The target is SufC from Thermoproteota, an ATPase involved in assembling iron–sulfur clusters. The site on it combines a helical surface, where hydrophobic side chains lie among arginines, with loops rich in glutamate. The binder is an 85-residue helical minibinder.

Target sequence: MCLHYLASLAPQVRCVDLLELYDVKVSVKETGRRIVHGVTARLTKPGIYIVMGPNGAGKSSLANAVMGHEAYRVEGRILLDGQDITGLSTAERALRGLTLASQNPEEIEGVRVSEVFARIIKRFRGVESTAEALGLARELLETLGLPASMLNREYMVGMSGGERKKLELARVLAQKPKVALLDEPDSGVDVESLRLVANAVGRLVDEGSIVVLITHQPRLLHYLEPSEVYVMYNGRVVAVGGYELVERIENEGYGWAAQLARSAGAP

Starting binder sequence: MSKYERLKKVAARWIRRALRAGPREGPDLDRDIEIFSEVYSIFAAHADPESDGMWVFLIIVKYLLLDGDVDLQDFLDELKEVANE

Predicted complex (target, then binder):
């Protein structure tokens, strides 16, 4: 149910950002192959929601399907703030506050980082002054350990892989999203930068975001306090819990999750 | 140069125009949605299917263009011309 309607009936009721999945099944359009076999989840407040599982478990496919990625067909329902977004294009979902940190950001030749960030900050954070927007842009870059001089460089042009990933996270921060989907944001980032990535995730949560984080690196999770941990295996969520699931996977691997997935999917 | 790269250069040029233009008057939300749905379709037809960057790029293109007084139909028409070359 959309909390917008409740706010109109009860003046002290506050809207709460929600991401809800109801029996979400994901298939590759081109081949028809089912990747995700039915996921139900309710992310009811700002926080860090970890999705763990081996390669091929369906983690990235689920995240891309939530974004409306054109390669995937979705069954079930996806709701954002109680509004059914399942039939919306990726662009329409982004307008409602859903965003993704891409692993391979595209270059925009002839357009400065400052120009991209100033427009995004003014649009999403209600900042009217360009000087104030650029001040915040500088602060966001510093959060990710990027030099302020990057504001004068062409967007993503000539940047290292690590620089591009950090700039992409800074762009996600600039948008102040309702929901941020972060697919292995720490992949290819050096160990010393893990704390910076964790700080950026923490800041997203502090500013009201639901963060869905897919990661394989236990060391990143040492810097984070997850609201929930979802363990996926063979396209199914087989366990939901807290940090103890991360520890269990570190100590035992995925064998126990594999067994649970077979029980759930086999007659 | 691939068609996808040429399409990106068109988008970058239109962004530069929008950054220099004054604020947009009388936006038409329904028309804007229709135009950017077509823009997305054109880019998706030429993107590397394994690239995850196109979607985010088009979000940024949209936000940068919507705030400037440029003719979005002309932008779409130029993209169609490049796609059909």
């Amino acid at each position: 149910m959309c909390l917008h309607y409740l706010a109109s009936l009860a003046p002290q009721v506050r809207c709460v950002d929600l991401l809800e999945l109801y029996d979400v099944k994901v298939s590759v359009k081109e081949t028809g192959r089912r990747i995700v076999h039915g996921v139900t989840a309710r992310l009811t407040k700002p926080g860090i929601y970890i999705v763990m599982g081996p390669n091929g478990a369906g983690k990235s496919s689920l995240a891309n399907a939530v974004m409306g990625h054109e390669a995937y067909r979705v069954e079930g329902r996806i709701l954002l703030d109680g509004q059914d977004i399942t039939g919306l294009s990726t662009a329409e979902r982004a307008l409602r506050g859903l965003t993704l940190a891409s692993q391979n950001p595209e270059e925009i030749e002839g357009v400065r980082v400052s120009e991209v960030f100033a427009r995004i900050i003014k649009r999403f954070r209600g900042v009217e002054s360009t000087a104030e927007a650029l001040g915040l842009a500088r602060e966001l870059l510093e959060t990710l350990g990027l030099p302020a001089s990057m504001l004068n460089r062409e967007y993503m042009v000539g940047m290292s892989g690590g620089e591009r990933k950090k700039l992409e996270l800074a762009r996600v921060l600039a948008q102040k999203p309702k929901v941020a989907l972060l697919d292995e944001p720490d992949s290819g980032v050096d160990v010393e930068s893990l704390r910076l990535v964790a700080n950026a995730v923490g800041r997203l949560v502090d500013e009201g975001s639901i963060v869905v984080l897919i990661t394989h690196q236990p060391r990143l999770l040492h810097y984070l306090e997850p609201s929930e941990v979802y363990v996926m295996y063979n396209g199914r969520v087989v366990a939901v819990g807290g940090y103890e699931l991360v520890e269990r996977i570190e100590n035992e691997g995925y064998g126990w999750a594999a067994q649970l997935a077979r029980s759930a999917g086999a007659p | 140069m691939s068609k996808y790269e040429r399409l990106k250069k068109v988008a970058a040029r239109w962004i530069r125009r929008a950054l220099r233009a004054g604020p947009r008057e009388g936006p038409d939300l329904d028309r804007d949605i229709e135009i950017f749905s077509e823009v997305y379709s054109i880019f998706a037809a030429h993107a590397d299917p394994e690239s995850d960057g196109m979607w985010v790029f088009l979000i940024i293109v949209k936000y940068l263009l919507l705030d400037g007084d440029v003719d979005l139909q002309d932008f779409l028409d130029e993209l169609k011309e490049v796609a059909n070359e």

Every structure and every effect on binding described here comes from computation, not from experiment.

At the start, the binder's helix 1 runs along the target loop from Glu106 to Val111, helix 2 touches target Glu70, and helix 3 reaches across to target Arg119 and Arg123. Each candidate is made from the working design, the best so far, and its changes carry forward only if it outranks that design.

With Y63I introduced, the predicted affinity for the target rises. In helix 3, binder Tyr63 hydrogen-bonds to the backbone of target Ala94 and rests against Leu95, Arg123 and Phe124. Isoleucine keeps only the contacts with Arg123 and Phe124, which suggests that a compact hydrophobic side chain fits well enough to outweigh the lost hydrogen bond. Y63I enters the working design.

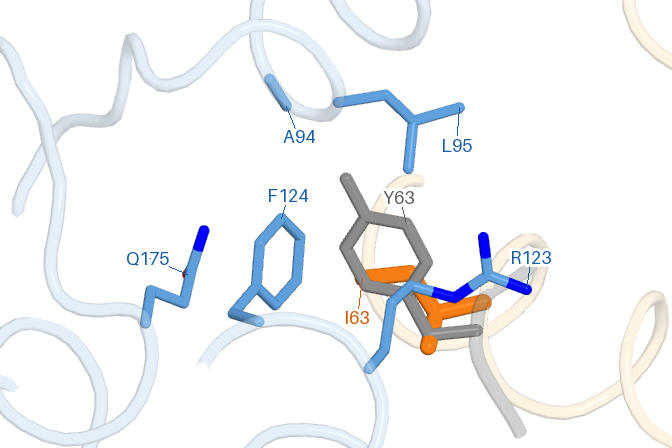
Y63I beside target Ala94, Leu95, Arg123 and Phe124, with the old side chain gray, the new one orange and the target's residues blue. Throughout, dashed lines are the polar contacts of just the one model drawn; a bond that most other predictions lack is treated as absent in the text.

Following L64K, the complex shows severely impaired binding in the model. Binder Leu64, in helix 3, lies against target Arg119 and hydrogen-bonds to it through the backbone. Lysine bonds to the backbone of target Glu115 instead and brings a positive charge close to Arg119. Repulsion in place of a nonpolar contact is the likely cost.

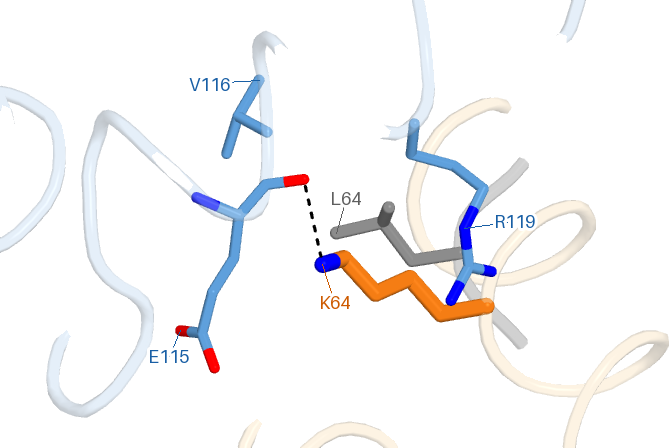
L64K with target Glu115, Val116 and Arg119.

Once I15S is made, binding is expected to increase relative to the working design. Binder Ile15, in helix 1, leans on target Val111, which the smaller serine hardly reaches. An unfavorable approach between binder Glu5 and target Glu106 also disappears, but the local contacts do not explain the gain. I15S is kept.

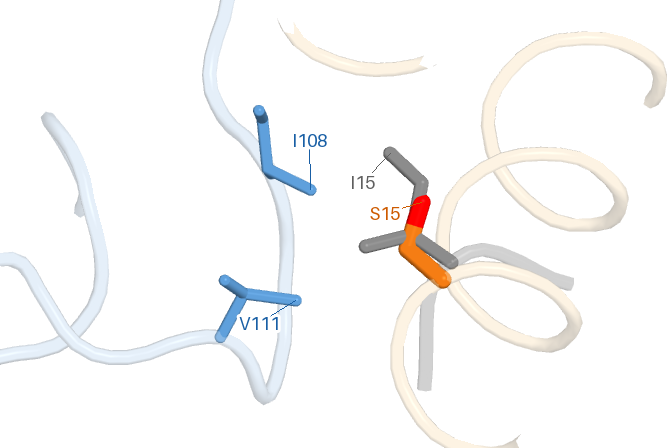
I15S with target Ile108 and Val111.

Under K9Y, predicted binding is essentially unaffected. Binder Lys9, in helix 1, forms a salt bridge with target Glu109, whereas tyrosine finds no lasting partner. The bridge appears dispensable, as ion pairs exposed to water often are. Lys9 stays.

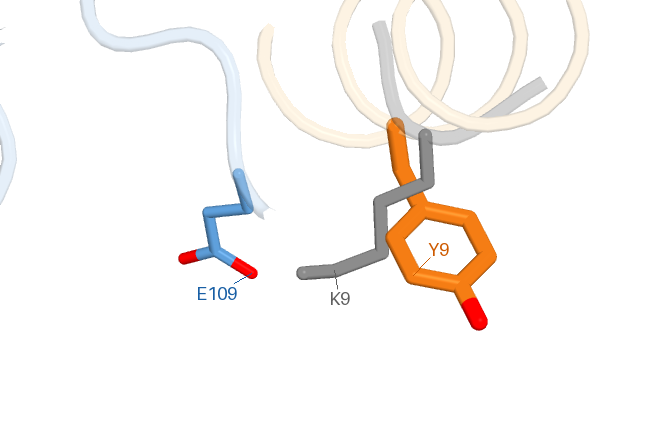
K9Y with target Glu109.

With L19H and W55F introduced together, the computed affinity falls sharply. In helix 1, binder Leu19 contacts target Val111, Glu115 and Arg119, while histidine keeps only Glu115, adding a hydrogen bond to it. In helix 3, phenylalanine retains the contact of binder Trp55 with target Thr90 and also reaches Asn64 and His69. Losing the leucine's nonpolar packing is a plausible cause, though the two effects cannot be separated.

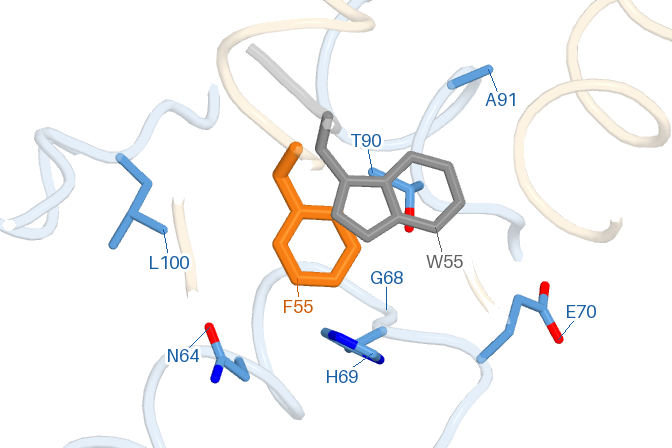
W55F with target Asn64, His69 and Thr90.

Following I59L and I60D, both in helix 3, modelled binding is greatly impaired. Binder position 59 touches target Ala94 with either side chain. Binder Ile60 nestles among target Ile108, Val116, Tyr155 and Arg171, and aspartate exchanges all of this for a salt bridge to Arg171. A charge is costly to strip of water, so I60D is the likelier culprit in this largely hydrophobic pocket, although it is not tested alone.

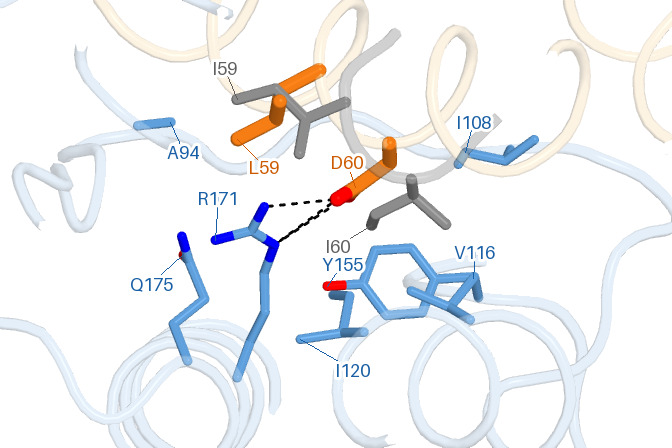
I59L and I60D with target Ala94, Ile108, Val116, Tyr155 and Arg171.

Once A12G and L66F are made, binding is expected to decrease. Binder Ala12, in helix 1, grazes target Ile108, Glu109 and Val111, and glycine grazes only Ile108. In helix 3, binder Phe66 presses on target Arg123 more fully than leucine does, while binder Val56 loses contact with target Arg171. Glycine may loosen helix 1, or the larger ring may fit poorly.

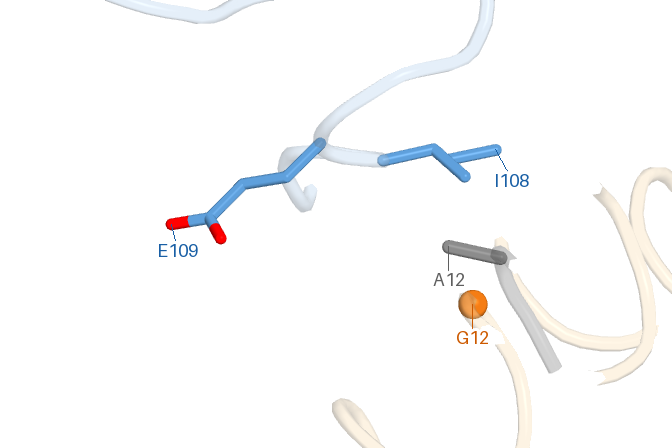
A12G with target Ile108 and Glu109.

Under Y40W and L64N, predicted binding is much worse. Binder Tyr40, in helix 2, has no stable contact in the working design, and tryptophan reaches target Thr90 and Ala91. Asparagine at binder position 64 only brushes target Val111 and Arg119, giving up the leucine's packing, and binder Arg20 comes near the like-charged target Arg112. The pairing obscures the cause, but together with L64K it suggests that binder position 64 needs a nonpolar side chain.

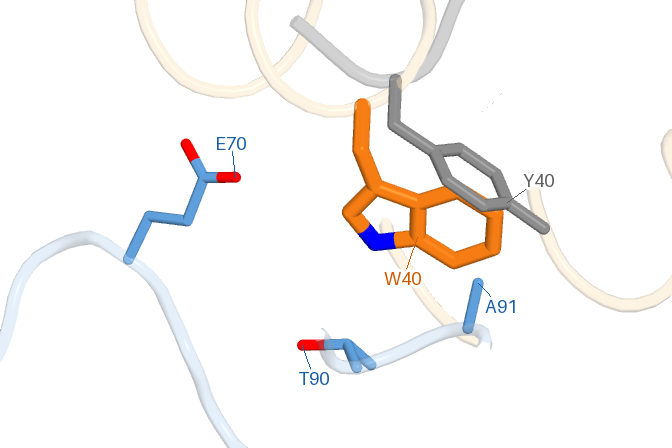
Y40W with target Glu70, Thr90 and Ala91.

With F57Q introduced, the predicted affinity drops steeply. Binder Phe57, in helix 3, lies across target Glu106 and Ile108. Glutamine touches both and adds a hydrogen bond to the backbone of target Glu107, while binder Ala12 and Arg20 gain contacts of their own. These additions apparently cannot replace a broad nonpolar ring against Ile108.

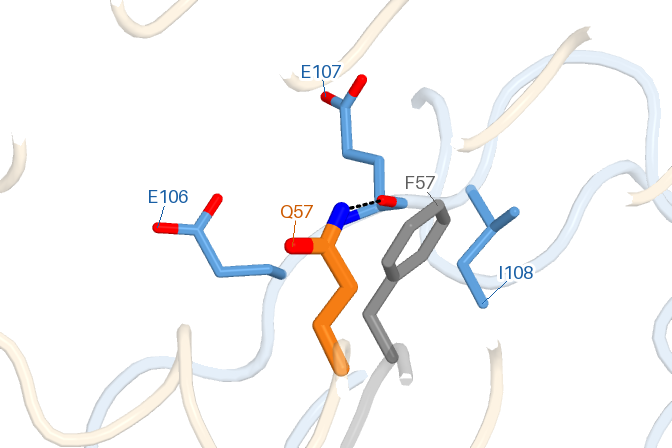
F57Q with target Glu106, Glu107 and Ile108.

Following F57W, the complex shows about the same computed binding. Tryptophan also covers target Glu106 and Ile108, and it bonds to the Glu107 backbone just as glutamine does. Since the two replacements share that bond yet fare so differently, the aromatic surface is probably what matters. The working design retains Phe57.

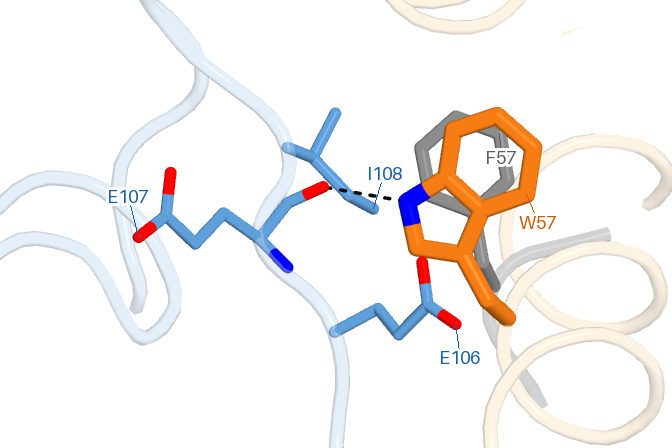
F57W with target Glu106, Glu107 and Ile108.

Once K8Y is made, binding is expected to weaken. Binder Lys8, in helix 1, lies along target Glu106 and forms a salt bridge with it, whereas tyrosine merely skims Glu107. New hydrogen bonds from binder Asp52 and Gly53 to target Ser102 do not make up the difference. Lys8 may matter more than its neighbor Lys9 because it combines charge pairing with packing.

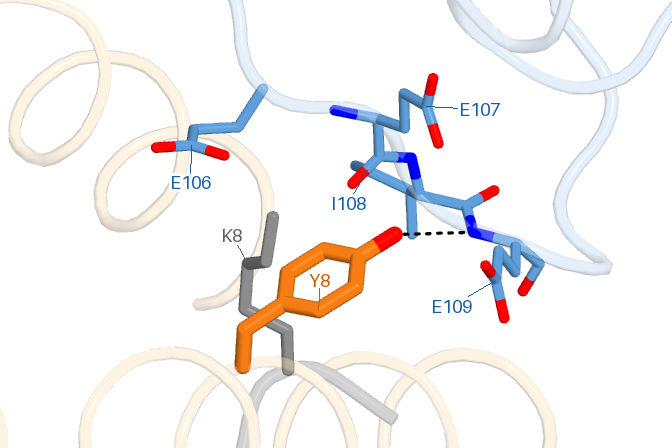
K8Y with target Glu106 and Glu107.

Under Y40M, modelled binding is about the same. Methionine gives helix 2 a contact with target Glu70 that binder Tyr40 lacks. Elsewhere, binder Trp55 gains a hydrogen bond to target His69, and binder Val56 parts from target Arg171. These shifts seem to be minor or to cancel, and the change is not kept.

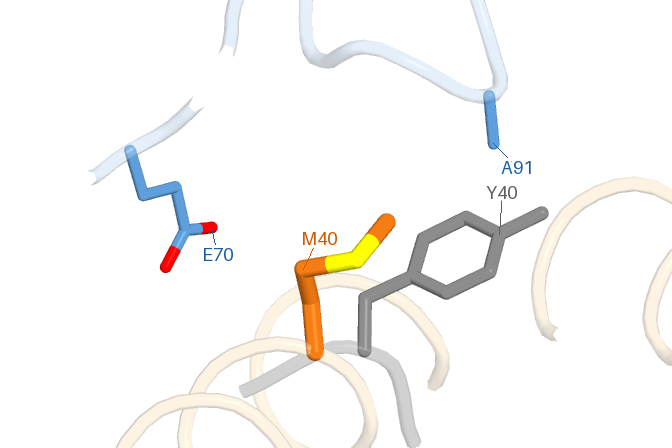
Y40M with target Glu70 and Ala91.

With Y40I and G53S introduced, the predicted affinity holds steady. Isoleucine, like methionine, meets target Glu70. Binder Gly53, in helix 3, sits at the fringe of target Ser102, Asn104 and Glu106, and serine there hydrogen-bonds to Glu106. The new bond may do little more than replace one with water. Neither change carries forward.

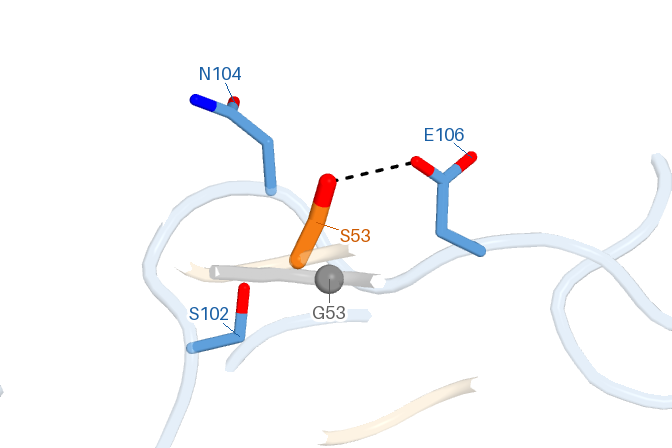
G53S with target Ser102, Asn104 and Glu106.

Following P49H, computed binding is effectively unchanged. Binder Pro49, in the loop before helix 3, has only a glancing contact with target His69, and histidine makes no persistent contact at all. The position appears peripheral, and the proline stays.

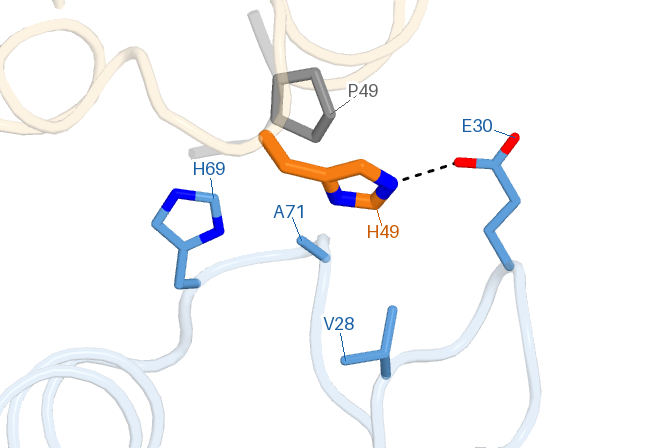
P49H with target Val28, Glu30, His69 and Ala71.

Once D67E is made, binding is expected to stay level with the working design. At this helix 3 position, both acids rest on target Arg119 and form a salt bridge with target Arg123. The flexible arginines presumably accommodate either length. The binder keeps Asp67.

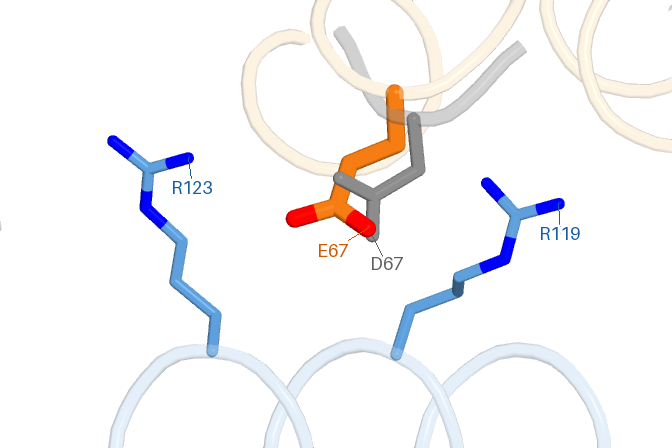
D67E with target Arg119 and Arg123.

Under D52N and W55L, predicted binding is better. Binder Asp52, at the start of helix 3, touches target Leu100 and Ser102 and hydrogen-bonds to the Gln103 backbone. Asparagine keeps that packing but bonds to target Asn64 and Asp183, its amide able to donate a hydrogen bond to an acid that aspartate would repel. Binder Leu55 keeps the tryptophan's contact with target Thr90 and adds His69 and Leu100. In helix 2, binder Ile33 and Ala44 also reach target Glu92 and Glu70, respectively. Either change or both could supply the gain, and both are kept.

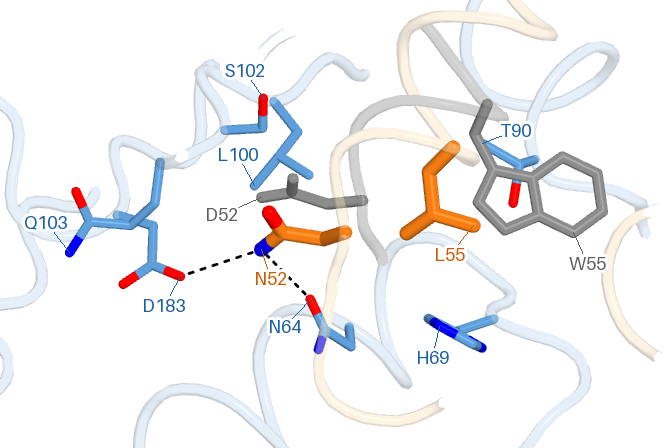
D52N and W55L with target Asn64, His69, Thr90, Leu100, Ser102, Gln103 and Asp183.

The best design overall carries I15S, D52N, W55L and Y63I, and it is predicted to bind far better than the start, through a confidently modelled interface.

Final binder sequence: MSKYERLKKVAARWSRRALRAGPREGPDLDRDIEIFSEVYSIFAAHADPESNGMLVFLIIVKILLLDGDVDLQDFLDELKEVANE

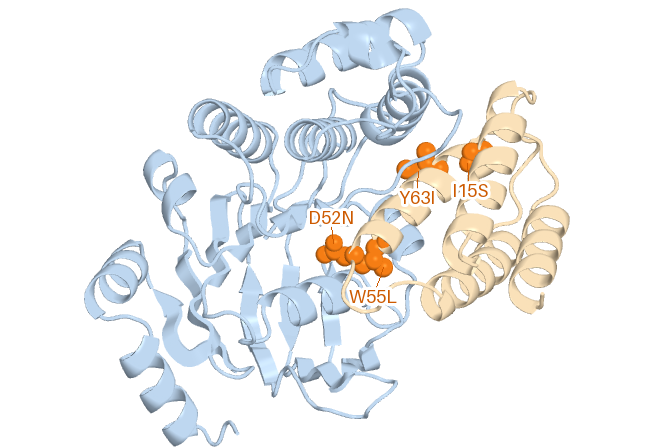
The whole final complex, with the target pale blue, the binder pale orange and the side chains that differ from the start as orange spheres.

Against this target, the predictions favor a binder whose helix 3 presents a hydrophobic face. That means an aromatic ring at position 57 for target Ile108, leucine at 64 for target Arg119, and isoleucine rather than tyrosine at 63 for target Arg123 and Phe124. Paired changes suggest, less firmly, isoleucine at 60 and the combination of asparagine at 52 with leucine at 55. On helix 1, they favor lysine at 8 for target Glu106, serine over isoleucine at 15, and probably leucine at 19. Binder positions 9, 40, 49 and 53 tolerate some variation, and 67 accepts either acid.

The main thing the predictions disfavor is a polar or charged side chain at binder positions 57 and 64, and probably at 19 and 60, even when it gains a hydrogen bond or salt bridge. The site is rich in charges, but at these positions it appears to want nonpolar packing.